# Side-chain swaps in a minibinder against the Pantoea polymerase V autoproteolytic subunit

A tyrosine sits amid isoleucines on a strand near the C-terminus of the target, the autoproteolytic subunit of Pantoea's error-prone translesion DNA polymerase V.

Target sequence: MSFHENEMLPDDTELTAFKRLKPKGFPSPANDYQESGIDLNKLLVGKAASTYFLRVEGDSMIEAQIYDGDLLIVDSSQIAGHGDVVIAAVDGEYKVRNLVEHPRLSLVAMNPAYRPIYINDATPLHIFGVVTYIISPAASRRNVRPG

Starting 80-residue minibinder: PSQEYINEVLIDIVSFAVIFYREELKEEFGGHEFEIIGANVKYRVDDDDNLFVLAKLYFLNLDTGEIEIVPFRARAKLKN

Predicted structure:
Amino acid sequence: MSFHENEMLPDDTELTAFKRLKPKGFPSPANDYQESGIDLNKLLVGKAASTYFLRVEGDSMIEAQIYDGDLLIVDSSQIAGHGDVVIAAVDGEYKVRNLVEHPRLSLVAMNPAYRPIYINDATPLHIFGVVTYIISPAASRRNVRPG
Amino acid sequence: PSQEYINEVLIDIVSFAVIFYREELKEEFGGHEFEIIGANVKYRVDDDDNLFVLAKLYFLNLDTGEIEIVPFRARAKLKN
């Protein structure tokens, strides 16, 4: 079963800059692996109202490593192209699919159990947005006391 | 893709994860307020310009003073 959009995005998806807190006892600021430092002052500055959070339900995209429970970040302002993962409306339902423009315009599930949806006059294409980021559920969450 | 662009995408990903997990934590803790105080991020880019992210978010529970560590993974296709 494809993605459901019954879940409302929270009001604070209309993004404001987070104020960076200079953390006291910041957990290990360097790791021994190649890590990227994130400047917390830059978080959420200028995020567009065209961004949506959608939770994956079902298995239509498992060969693209998009699994049930994943969080999709969707940009409704982007123009989708060949190979993009899109949220598309087909027959009154929203679906997560790979957009294929060649050789035939279609919405393709990344799971062989699902047949392609071919786009024509009887089945017009309506793209809600392009999936820009896929955020997967974490391993075990941990609670720690401040140092 | 340039390092500057990669950094912008990483900031975006972390930003959206913070928004989402802050609300998840608030619901889990019955309305406690959380503030992001740190993030550890590792990433790689493959030959097809796919970005893969392993991250931990550090949230301060403003009601208890304890820290919640939220690990997550993320992916993006880099288009520049």

That tyrosine, Tyr133, lay against both the binder's first helix and its third strand. Every structure here was computed, and each effect on binding reflects a prediction model's judgement of the interface rather than a measurement. Each mutant was built from, and compared with, the incumbent, the best design so far.

## p.Arg75Gln

The predicted effect was neutral, and the incumbent stayed. On the binder's third strand, Arg75 had hydrogen-bonded to the backbones of target Ala64 and Gln65. Glutamine kept the Gln65 bond and the main-chain pairing with target Ile134, suggesting that the positive charge was dispensable.

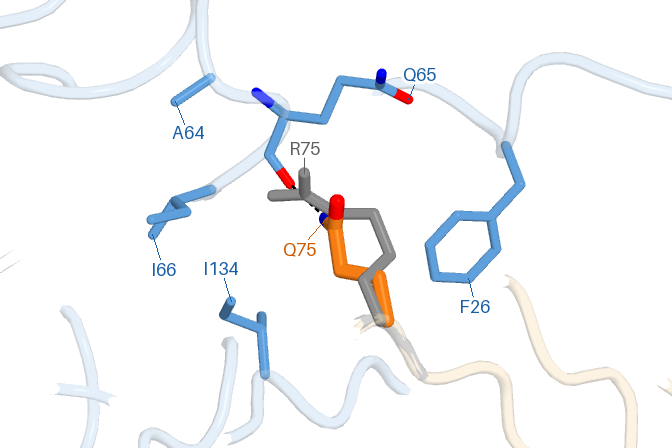
Binder p.Arg75Gln near target Ala64, Gln65 and Ile134, with the old side chain gray, the new one orange and target residues blue. These views use one predicted model apiece and draw its polar contacts as dashes; the description keeps to bonds found in a majority of the models.

## p.Lys42Leu/p.Leu54Ile

This pair brought a predicted gain and became the incumbent. On the binder's first strand, Leu42 kept lysine's contact with target Tyr33 and added Glu35. On the second, Ile54 reached Tyr33, where leucine had lacked a steady partner. The pose shifted, and binder Tyr43 paired its backbone with target Gln34. Hydrophobic packing around the Tyr33 ring plausibly helped, though neither swap could be credited alone.

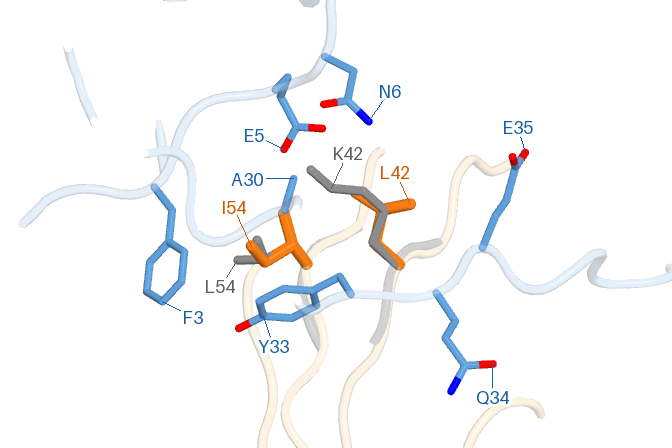
Binder p.Lys42Leu/p.Leu54Ile near target Tyr33, Gln34 and Glu35, with the old binder overlaid on the new pose.

## p.Ile13Met/p.Ile54Arg

The result was a predicted loss, so both swaps were dropped. Met13, in the binder's helix, touched target Tyr133 as isoleucine had, but Arg54 lost target Tyr33 and the pose moved. That made arginine the likelier cause, without clearing methionine.

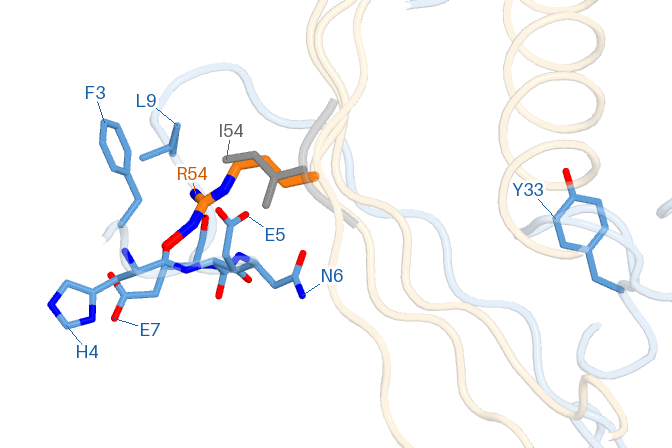
Binder p.Ile54Arg near target Phe3, Glu5 and Tyr33.

## p.Glu66Asp

The predicted effect was negative. Glu66, on the binder's third strand, had only grazed target Pro146, whereas aspartate formed a salt bridge with target Arg145 in a shifted pose. The new bridge did not explain the loss, and the incumbent stood.

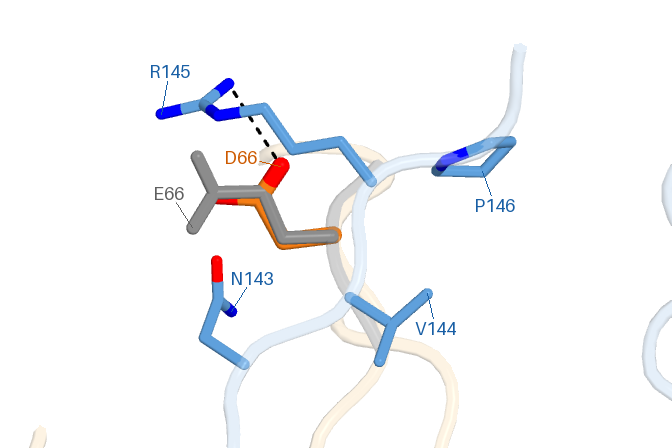
Binder p.Glu66Asp near target Arg145 and Pro146, with the old binder overlaid on the new pose.

## p.Ile11Tyr/p.Ala74Leu

A large predicted loss ruled this mutant out. In the binder's helix, Ile11 had rested on target Lys42; tyrosine also reached Ile38, Asp39 and Leu43, hydrogen-bonding to the Asp39 backbone. On the third strand, Leu74 added target Tyr133 to alanine's contact with Ile135. Either bulkier side chain may have forced the accompanying shift in pose.

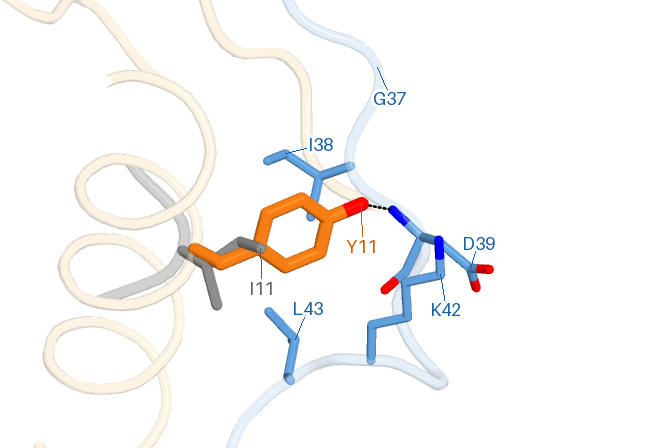
Binder p.Ile11Tyr near target Ile38, Asp39, Lys42 and Leu43.

## p.Ala39Gly

Removing this methyl group gave a predicted loss and was not carried forward. Both residues merely brushed target Leu40, so direct contact explained little. Glycine's flexibility may have loosened the binder's first strand.

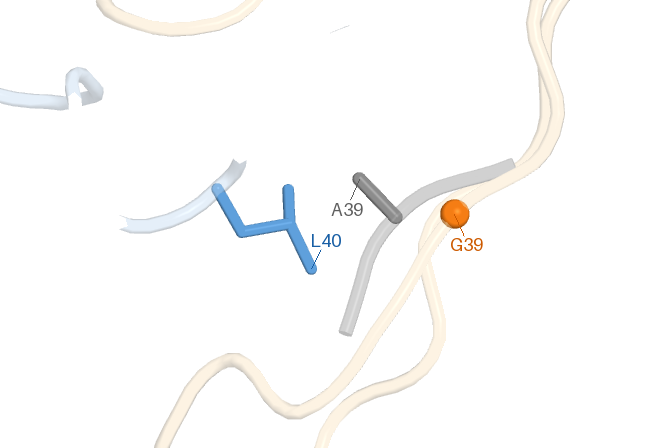
Binder p.Ala39Gly beside target Leu40.

## p.Ile54Lys

The predicted effect was strongly negative, and isoleucine stayed. Like arginine, lysine found no steady partner in place of target Tyr33, and binder Arg44 also lost its hydrogen bond to that tyrosine as the pose moved. Long, charged side chains seemed poor substitutes for compact hydrophobic packing here.

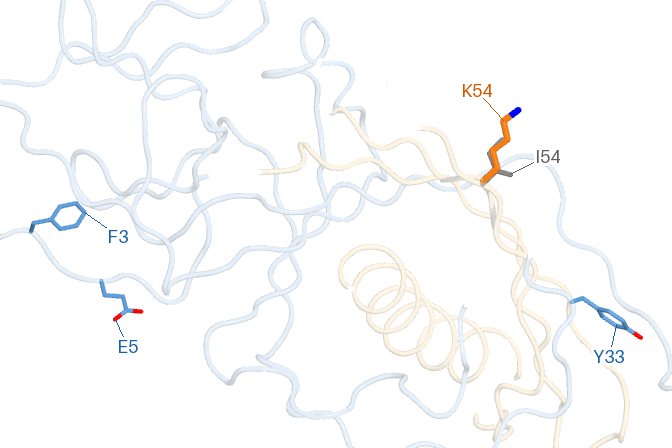
Binder p.Ile54Lys near target Phe3, Glu5 and Tyr33.

## p.Ala76Asn

This swap was rejected with a large predicted loss. Asparagine kept alanine's contact with target Tyr133 and added a hydrogen bond to the target Thr132 backbone, but the pose shifted. A larger, polar group on the binder's third strand may have fitted poorly beside the ring.

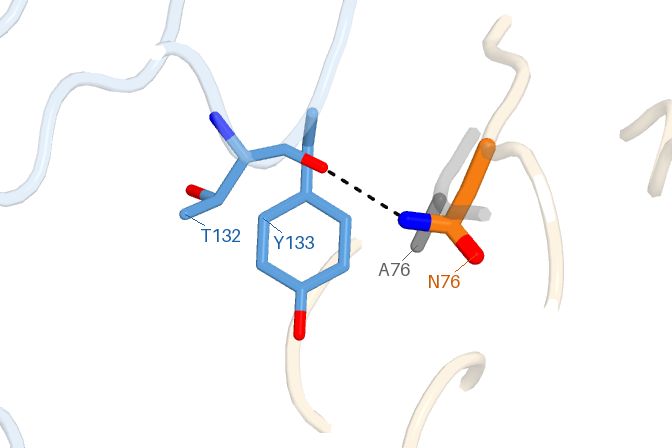
Binder p.Ala76Asn beside target Thr132 and Tyr133.

## p.Asp12Thr/p.Arg44Glu

Together these produced a large predicted loss and were discarded. In the binder's helix, Thr12 still touched target Tyr133 but lacked aspartate's hydrogen bond to it. On the first strand, Glu44 gave up arginine's contacts with target Asp32 and Tyr33, perhaps repelled by Asp32. Either change could have been responsible.

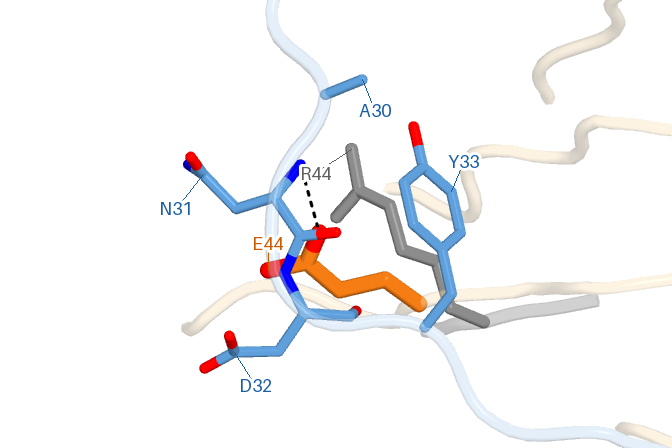
Binder p.Arg44Glu near target Asp32 and Tyr33.

## p.Ile11Pro/p.Ile19Trp

The predicted effect was sharply negative, leaving the incumbent in place. Pro11 lost target Lys42 and only skimmed Ile38 and Leu43. Trp19 retained target Phe53 but lost isoleucine's contacts with Val45 and Gly46. Proline may have distorted the binder's helix, or tryptophan crowded the target's loop; the pair could not distinguish these.

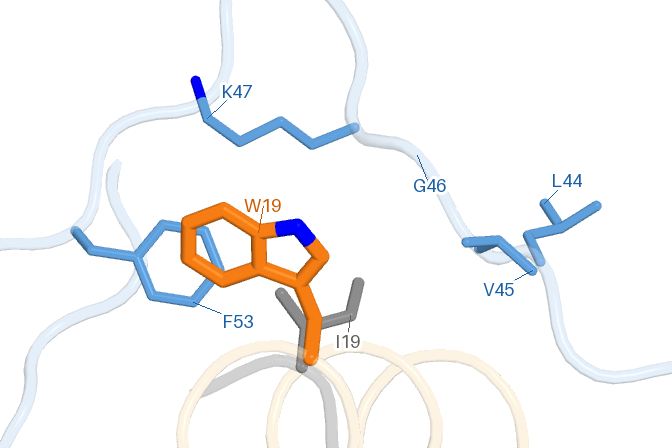
Binder p.Ile19Trp near target Val45, Gly46 and Phe53.

## p.Asp12Glu

A predicted gain made this mutant the incumbent. Glutamate packed against target Tyr133 and hydrogen-bonded to it just as aspartate had, so the contacts alone gave no explanation. Its longer reach may have eased that bond in the shifted pose, and glutamate generally suits helices better.

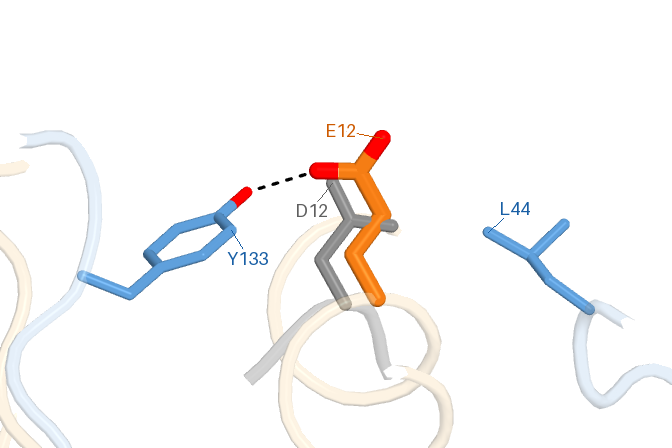
Binder p.Asp12Glu near target Leu44 and Tyr133.

## p.Ile11Val

Predicted binding was essentially unchanged, and isoleucine was retained. Valine only lightly touched target Ile38, Lys42 and Leu43, suggesting that isoleucine's firmer packing on Lys42 contributed little.

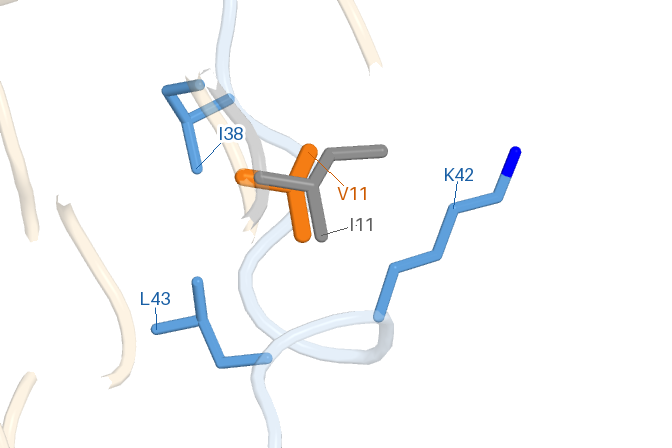
Binder p.Ile11Val near target Ile38, Lys42 and Leu43.

## p.Tyr43Thr/p.Arg75Asn

Neither a gain nor a loss was predicted, so the incumbent remained. Binder Thr43 replaced tyrosine's packing on target Gln34 and Ser36 with a hydrogen bond to Ser36, while binder Asn75 lost arginine's bonds to target Ala64 and Gln65. Both kept their main-chain pairing, with target Gln34 and Ile134 respectively, which probably mattered more than their side chains.

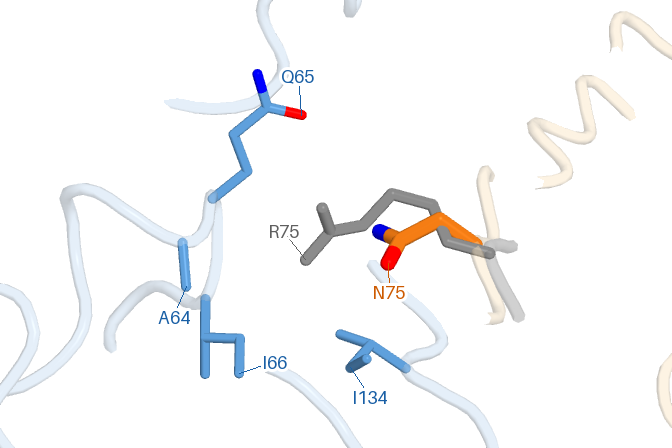
Binder p.Arg75Asn near target Ala64, Gln65 and Ile134.

## p.Ser15Ile

Isoleucine incurred a large predicted loss and was set aside. Ser15, in the binder's helix, had packed on target Leu44 and hydrogen-bonded to its backbone. Lacking a hydroxyl, isoleucine touched target Leu43 instead, and the pose moved. Both the missing bond and the added bulk were plausible causes.

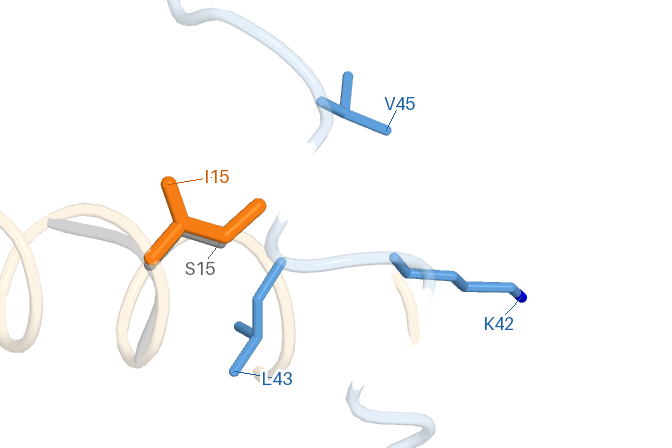
Binder p.Ser15Ile near target Lys42, Leu43 and Val45, with the old binder overlaid on the new pose.

## p.Val14Phe

Here the predicted effect was negative, and valine stayed. It had nestled against target Ile38 and Leu43, whereas phenylalanine touched only Ile38, and neighbouring binder Phe16 lost target Leu44. The ring was probably too large for the helix to sit as before.

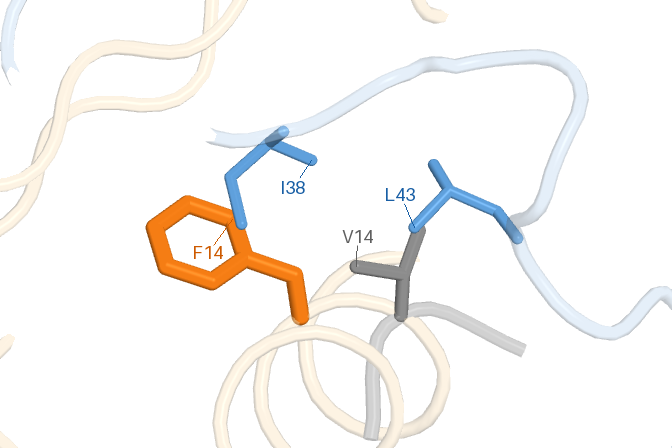
Binder p.Val14Phe beside target Ile38 and Leu43.

## p.Arg44Gln

The predicted effect was negligible, and the swap was not adopted. Binder Gln44 lost arginine's hydrogen bond to target Tyr33 but kept its packing on Asp32 and Tyr33 and added Pro27. Positive charge thus appeared optional here.

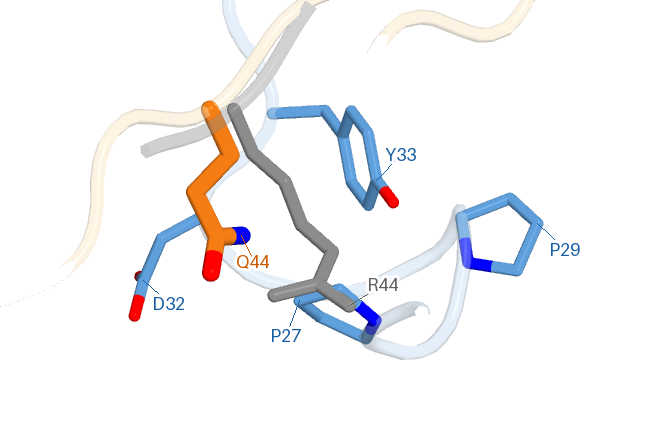
Binder p.Arg44Gln near target Pro27, Asp32 and Tyr33.

## The best design

The best design carried p.Asp12Glu/p.Lys42Leu/p.Leu54Ile, a large predicted gain over the start, with a confidently modelled interface.

Final sequence: PSQEYINEVLIEIVSFAVIFYREELKEEFGGHEFEIIGANVLYRVDDDDNLFVIAKLYFLNLDTGEIEIVPFRARAKLKN

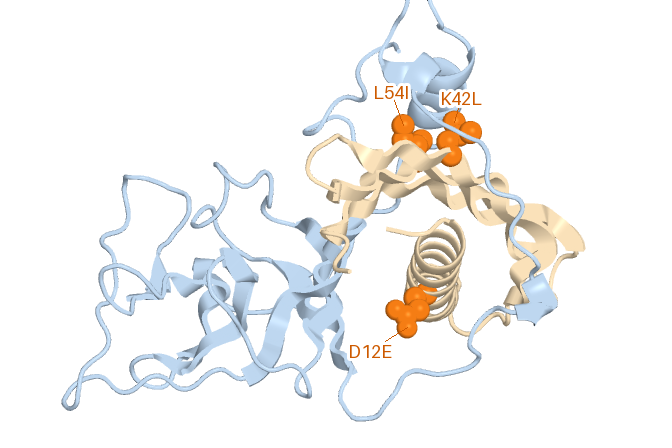
The final complex, with the target pale blue, the binder pale orange and side chains differing from the start as orange spheres.

## What this target wants from a binder

The predictions favored a binder that enclosed target Tyr133, with glutamate at position 12 hydrogen-bonding to it, hydrophobic Val9, Ile13 and Phe16 packing against it, and a small Ala76 alongside. Binder Phe16 and Phe20 also covered the hydrophobic surface around target Phe53, though neither was varied.

Around target Tyr33, they favored binder Leu42 with Ile54, which in the final model also touched target Leu15 and Phe18. Along target Ile38, Leu43 and Leu44, they preferred a compact valine at binder position 14 and a small hydrogen-bonding serine at 15. Binder positions 43 and 75 contributed backbone pairing and tolerated smaller polar side chains, and 44 accepted glutamine.

The predictions argued against long positive side chains at binder position 54, added bulk at 14, 15 or 76, glycine at 39 and aspartate at 66. Glutamate at 44, proline or tyrosine at 11, tryptophan at 19 and leucine at 74 were suspect too, but appeared only in paired swaps. Extra contacts alone did not ensure a predicted gain.